The target is a FLYWCH-type domain-containing protein from Spodoptera, possibly just one domain of it. The site combines strands and loops, with aromatic side chains in one part and positive charges in another.

Target sequence: MVNAKIITLINGKKRLLYQSHTYFVRYETKNETRWSCSHFPKCKASLYANNNQIVTKIIGEHCHGTKKLYVSATGHYVVY

Starting design, a 67-residue helical minibinder: DFFEYMLAKPPRGMAVILQMMLDALNRRIKELEKSGSPELERVKRMRRMVRSMMNQAIKVIDDQENN

Modelled complex:
């Protein structure tokens, strides 16, 4: 089972990595965060995850393929 | 092919290549510092140039994203 994971990009920004797609924070509440695809608004896929990064709802479908990752020696990510 | 994919997406593909180079240069610099090698300053200059190119690639990527 593959869970969501928060990663740090080489530019310092945070993203959620889930099923080979990345997401940025759209808004937060006390109990959940809504994440939108990094290609928003062109890609309208999004999801909700709780504070333990468990995905609770998936909205829409991606309009593009999955992403690939390079992880630097310091643990930072380049998504491509 | 990883390399072909990299070249087809210039700013992100360039960032991957440049980050790979930075990782290798940092590793080499650590080795040269331990050995006291006269090549240290030359390799540091190469790292500075690659880092400058990476900063430009990051700026292009940031300009393309809406967040």
């Amino acid at each position: 089972m593959v869970n969501a994971k928060i990663i740090t990009l080489i530019n310092g920004k945070k993203r959620l990595l889930y099923q080979s797609h990345t997401y940025f924070v759209r808004y937060e509440t006390k109990n959940e965060t809504r994440w939108s695809c990094s290609h928003f608004p062109k890609c309208k896929a999004s999801l909700y995850a709780n504070n333990n990064q468990i995905v609770t709802k998936i909205i829409g479908e991606h309009c593009h393929g999955t992403k690939k990752l390079y992880v630097s020696a310091t643990g930072h990510y380049v998504v491509y | 092919d990883f390399f072909e994919y990299m070249l087809a997406k210039p700013p992100r593909g360039m960032a991957v290549i440049l980050q790979m180079m930075l990782d290798a240069l940092n590793r080499r610099i650590k080795e040269l510092e331990k050995s006291g090698s006269p090549e240290l300053e030359r390799v540091k200059r190469m790292r500075r140039m690659v880092r400058s190119m990476m900063n430009q690639a990051i700026k292009v990527i940031d300009d393309q994203e809406n967040n």

In the starting model, the binder's second helix lies against target Tyr70, Val78 and Tyr80. Its third helix and tail reach target Ile10, Asn11, Lys13 and Arg15.

Every structure here, and every gain, loss or tie, is a computational estimate rather than a measurement. Each candidate is built from and compared with the incumbent, the best design so far.

## Candidate 1: Q19M

Q: Binder Gln19, in the second helix, rests against target Tyr70 and Ser72. Is Q19M likely to make the binder stickier?

A: No, likely less sticky. The model cannot place this candidate reliably. Methionine has a similar length but lacks the amide, so polarity may matter here.

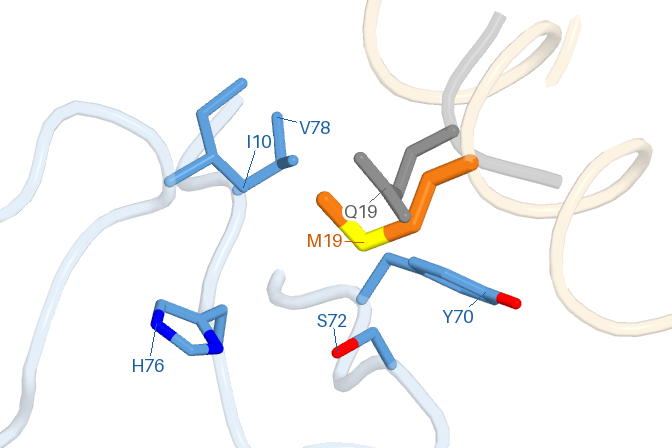
Q19M, with the old side chain gray, the new one orange, and target Ile10, Tyr70, Ser72, His76 and Val78 blue. In every panel, a dashed line is a polar contact in that particular model; the text goes by what most predictions agree on, which may be fewer bonds.

## Candidate 2: V16A

Q: Binder Val16, in the second helix, touches target Tyr70, Val78 and Tyr80. Does V16A weaken or strengthen binding?

A: It greatly strengthens predicted binding, and this becomes the incumbent. Ala16 touches only target Tyr80, while binder Gln19 gains contact with Val78 and binder Asp62 loses its salt bridge to Lys13. A smaller side chain may let the helix settle better against the target's strands.

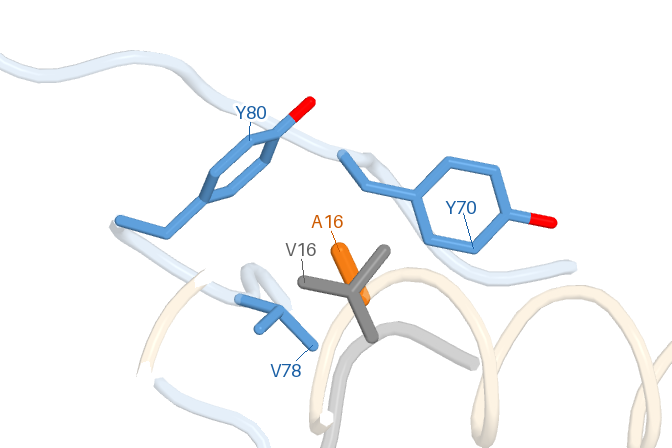
V16A beside target Tyr70, Val78 and Tyr80.

## Candidate 3: A16S, D23S, D62E

Q: Binder Ala16 touches target Tyr80. Binder Asp23, further along that helix, hydrogen-bonds to target Tyr70 and the Ala73 backbone, and third-helix Asp62 to target Asn11. Do A16S, D23S and D62E sacrifice binding strength?

A: Yes, much of the predicted strength goes, and no dependable pose emerges. Serine may be too short to replace Asp23, though any of the changes could be responsible.

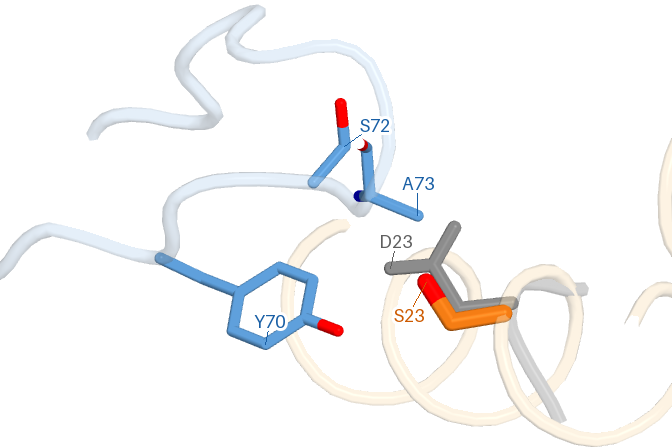
D23S laid onto the earlier pose, with target Tyr70, Ser72 and Ala73.

## Candidate 4: M20L, D23E, M54F

Q: Binder Met20 and Asp23 both meet target Tyr70, while third-helix Met54 leans on target Ile10. Are M20L, D23E and M54F likely to make the binder stickier?

A: No, likely far less sticky, with no clear docking position. Each change preserves charge or hydrophobicity but alters shape, suggesting that fit matters in at least one of these places.

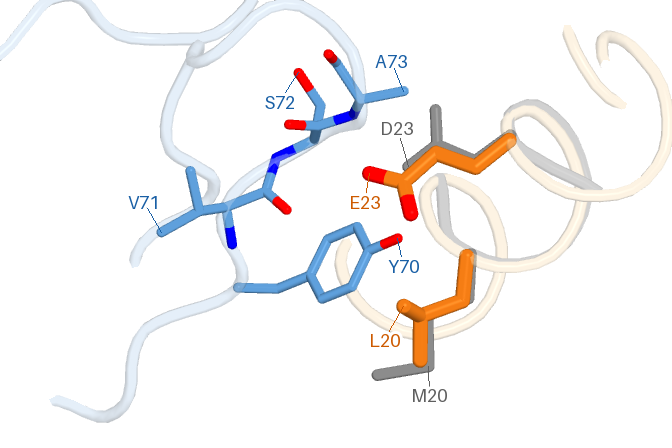
D23E and M20L laid onto the earlier pose, with target Tyr70, Val71, Ser72 and Ala73.

## Candidate 5: A16D

Q: Binder Ala16 sits against target Tyr80. Does A16D weaken or strengthen binding?

A: It sharply weakens modelled binding and leaves the pose uncertain. Aspartate probably pays heavily for shedding water beside this largely hydrophobic patch.

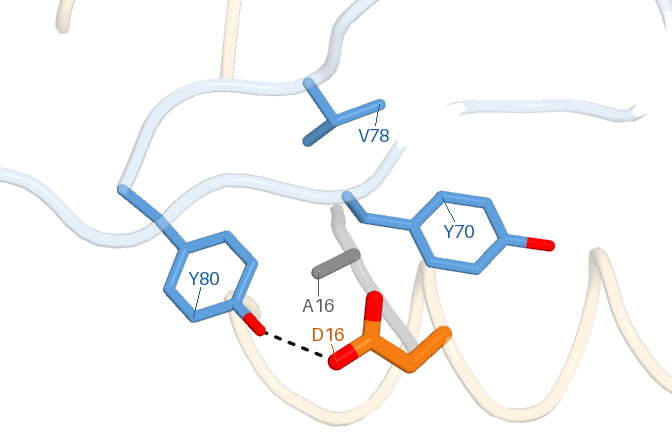
A16D with target Tyr70, Val78 and Tyr80.

## Candidate 6: Q19H, D23E, N66H

Q: Binder Gln19 now touches target Ile10, Tyr70, Ser72 and Val78, and binder Asp23 hydrogen-bonds to Tyr70 and Ala73. The tail's Asn66 shares a backbone hydrogen bond with target Ser38. Do Q19H, D23E and N66H sacrifice binding strength?

A: Yes, the predicted loss is large, and the new contacts cannot be trusted. A ring at 19 or a longer acid at 23 could disturb the fit around target Tyr70, but neither is isolated here.

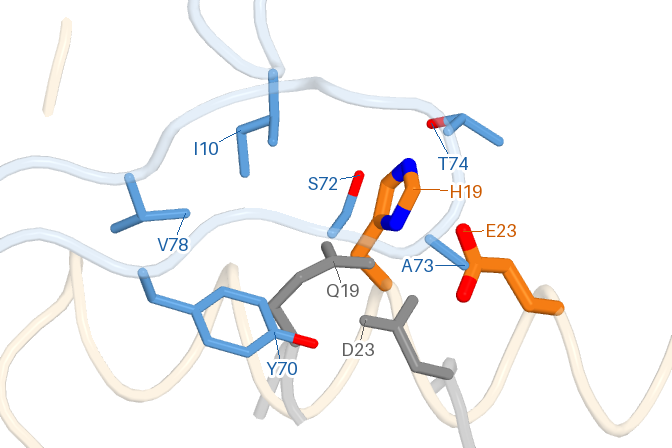
Q19H and D23E with target Ile10, Tyr70, Ser72, Ala73, Thr74 and Val78.

## Candidate 7: Q19Y, M20I, E65H

Q: Binder Gln19 and Met20 press on target Tyr70, and the tail's Glu65 forms a salt bridge with target Arg15. Are Q19Y, M20I and E65H likely to make the binder stickier?

A: No, likely much less sticky. Without a settled pose the cause is open. Crowding along the second helix and losing the tail's acidic side chain are both plausible.

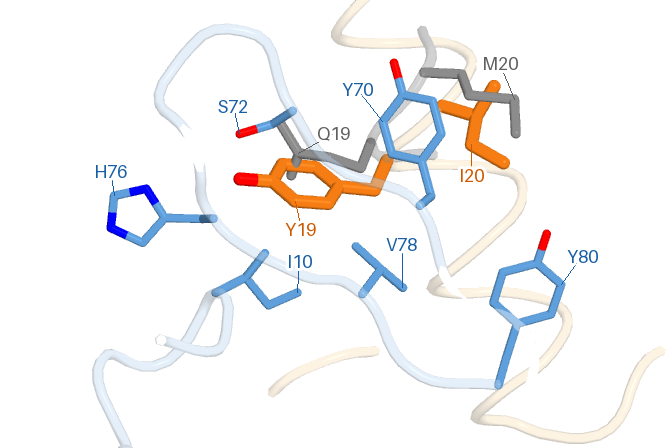
Q19Y and M20I with target Ile10, Tyr70, Ser72, His76, Val78 and Tyr80.

## Candidate 8: A16V, N26D, D62N

Q: Binder Ala16 touches target Tyr80, second-helix Asn26 has no lasting partner, and binder Asp62 hydrogen-bonds to target Asn11. Do A16V, N26D and D62N weaken or strengthen binding?

A: They greatly weaken computed binding, leaving no reliable pose. Restoring valine undoes the earlier beneficial change, which makes it the leading suspect.

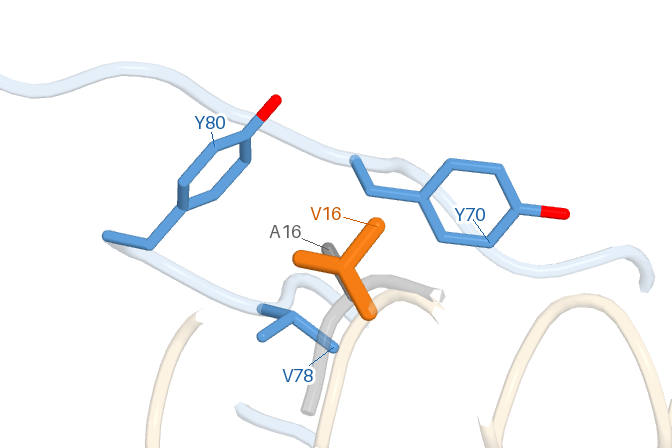
A16V with target Tyr70, Val78 and Tyr80.

## Candidate 9: M20L

Q: Binder Met20 lies against target Tyr70. Does M20L alone sacrifice binding strength?

A: Yes, predicted strength falls steeply, and the binder's placement becomes doubtful. Flexible, unbranched methionine may fit the aromatic ring in a way leucine cannot. This change could be enough to explain candidate 4.

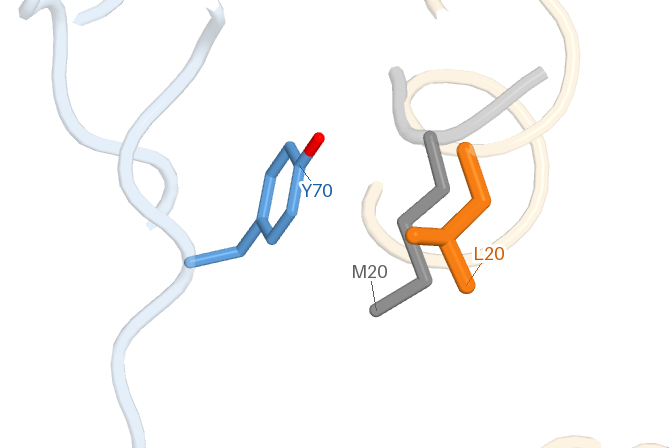
M20L laid onto the earlier pose, with target Tyr70.

## Candidate 10: Q19E, M20D, I58V

Q: Binder Gln19 and Met20 contact target Tyr70, and third-helix Ile58 contacts target Ile10. Are Q19E, M20D and I58V likely to make the binder stickier?

A: No, likely far less sticky, and the model finds no convincing arrangement. Adjacent new acids probably suit the aromatic surface poorly, and shortening Ile58 may also cost packing.

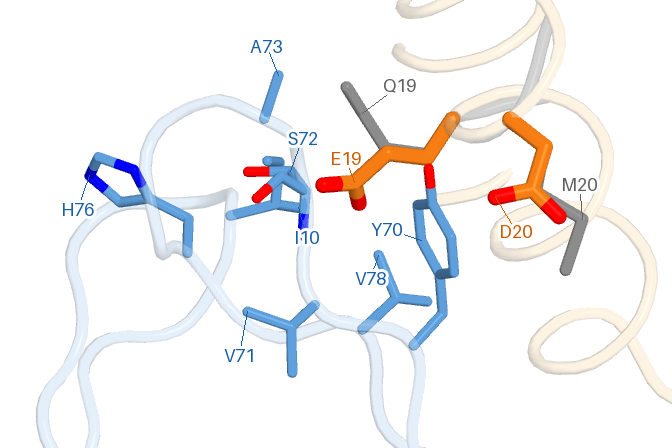
Q19E and M20D laid onto the earlier pose, with target residues including Ile10, Tyr70, Ser72 and Val78.

## Candidate 11: Q19H

Q: Binder Gln19 nestles among target Ile10, Tyr70, Ser72 and Val78. Does Q19H alone weaken or strengthen binding?

A: It severely weakens predicted binding, with the pose unresolved. Histidine is polar but rigid, whereas the methionine tried earlier is flexible but nonpolar. This spot seems to need glutamine's combination of slenderness and polarity.

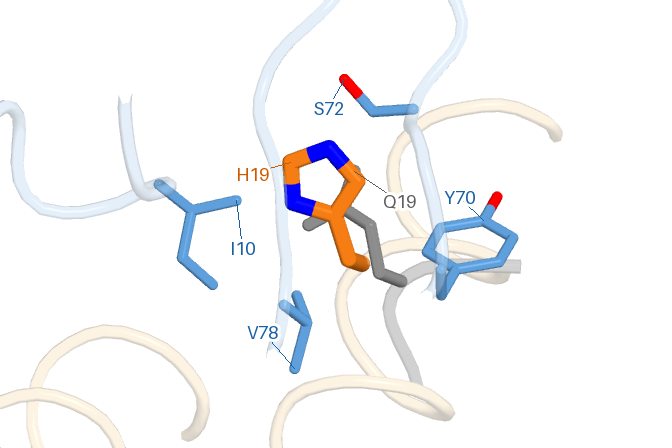
Q19H with target Ile10, Tyr70, Ser72 and Val78.

## Candidate 12: D63E

Q: Binder Asp63, late in the third helix, makes no consistent target contact. Does D63E sacrifice binding strength?

A: No, predicted strength improves, and the change joins V16A in the incumbent. Glu63 has no regular partner either. Elsewhere, binder Ala16 gains contact with target Val78, binder Glu65 forms a salt bridge with target Lys13, and the backbone of binder Asn67 hydrogen-bonds to that lysine. Glutamate favors helices more than aspartate does, so it may help indirectly by positioning the tail.

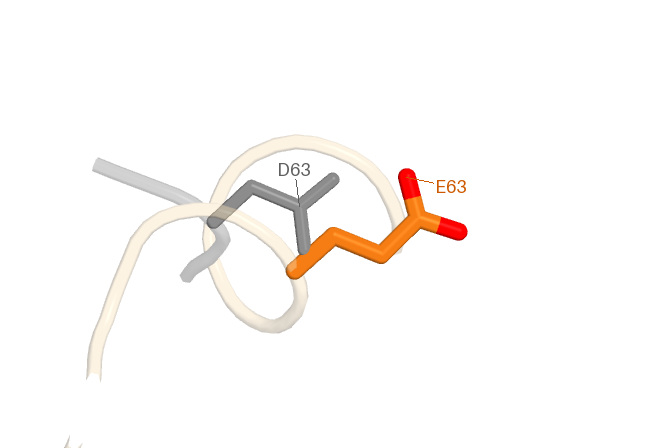
D63E, with no target residue near enough to draw.

## Candidate 13: N66F

Q: In the incumbent's tail, Asn66 only grazes target Phe40 and Pro41. Is N66F likely to make the binder stickier?

A: No, likely much less sticky. Phe66 merely brushes target Lys13 and Arg15. Binder Glu65 loses its salt bridge to Lys13, and binder Asn67 loses its backbone hydrogen bonds to Lys13 and Arg15. The bulky ring appears to pull the tail out of alignment.

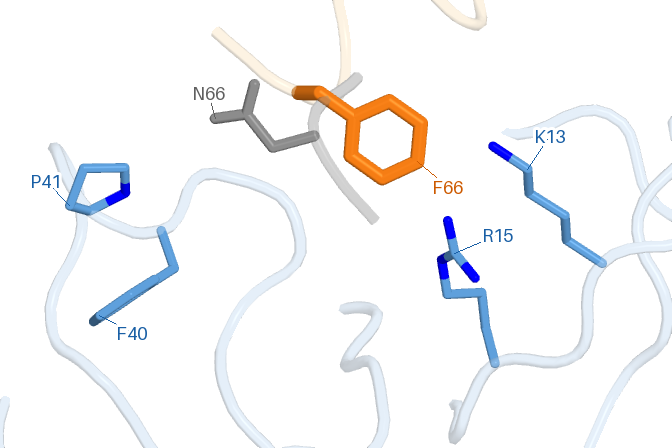
N66F with target Lys13, Arg15, Phe40 and Pro41.

## Candidate 14: R12N

Q: Binder Arg12, early in the second helix, leans on target Tyr80. Does R12N weaken or strengthen binding?

A: It strengthens modelled binding and is carried forward. Asn12 keeps the Tyr80 contact and adds a hydrogen bond to the backbone of target Val79. A short, neutral amide may suit this strand better than a long, charged side chain.

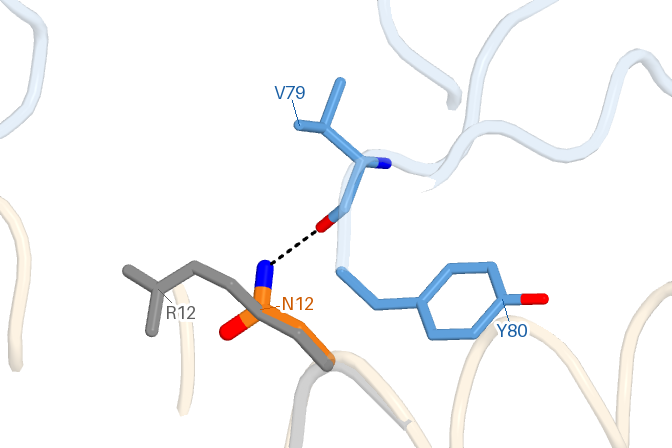
R12N with target Val79 and Tyr80.

## Candidate 15: Q56R

Q: Binder Gln56, in the third helix, has no persistent target contact. Does Q56R sacrifice binding strength?

A: No, predicted strength is roughly preserved, and the incumbent stays. Arg56 does not engage the target either, which probably explains the tie.

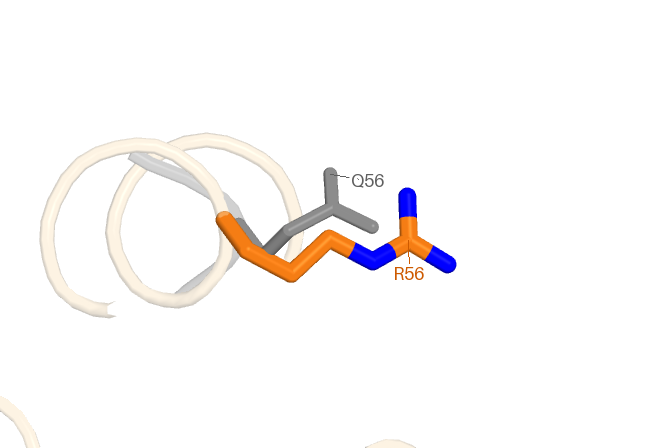
Q56R, with no target residue close enough to show.

## Candidate 16: P10N, N26D, D62N

Q: Binder Pro10, in a loop, and Asn26 lack stable target contacts, while binder Asp62 hydrogen-bonds to target Asn11. Are P10N, N26D and D62N likely to make the binder stickier?

A: Yes, likely stickier, and all three are kept. Asn10 and Asp26 still lack regular partners, and Asn62 retains the bond to target Asn11. Binder Ile58 gains contact with Asn11, while binder Asn12 loses its bond to Val79. These shifts do not clearly explain the gain, and no single change can take credit. Seeing N26D and D62N in an improved design does reinforce the suspicion of valine in candidate 8.

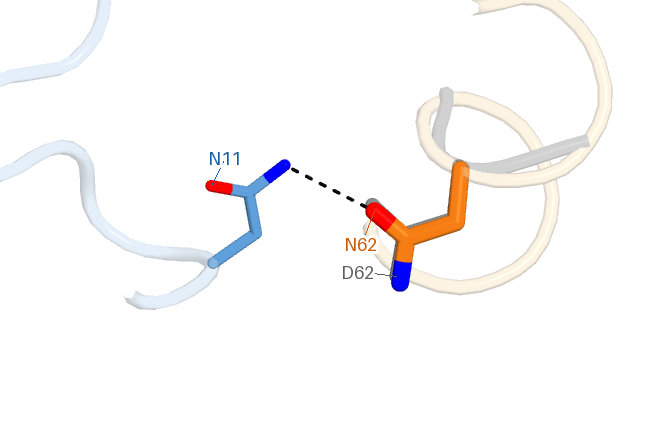
D62N beside target Asn11.

## The resulting design

Candidate 16 is the overall best, with far stronger predicted binding than the start and a confidently modelled interface. It carries P10N, R12N, V16A, N26D, D62N and D63E.

Final sequence: DFFEYMLAKNPNGMAAILQMMLDALDRRIKELEKSGSPELERVKRMRRMVRSMMNQAIKVINEQENN

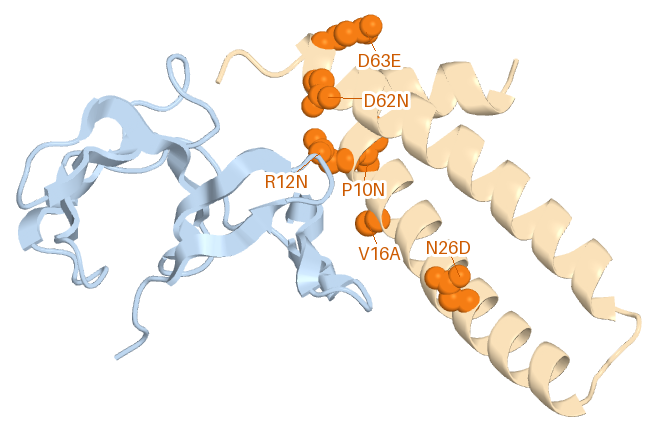
The final complex, with the target pale blue, the binder pale orange, and side chains that differ from the start as orange spheres.

## What this target wants

Against target Tyr70, Val78 and Tyr80, the predictions favor a closely fitting helix with small alanine at binder position 16, slender, polar glutamine at 19 and flexible methionine at 20. Asparagine is preferred over arginine at 12, although its extra hydrogen bond does not persist. Binder Asp23 hydrogen-bonds to target Tyr70 and Ala73 and looks worth keeping, though it is never changed alone.

Across the rest of the site, the favored design sets hydrophobic Met54 and Ile58 against target Ile10, and a hydrogen-bonding side chain at 62 against target Asn11. Its tail meets target Lys13 and Arg15 through acidic Glu65 and the Asn67 backbone. These roles rest mainly on modelled contacts, while glutamate at 63 helps as a single change, apparently indirectly.

The predictions argue against extra bulk or negative charge at binder position 16, methionine or histidine at 19, even the conservative leucine at 20, and a bulky phenylalanine at 66.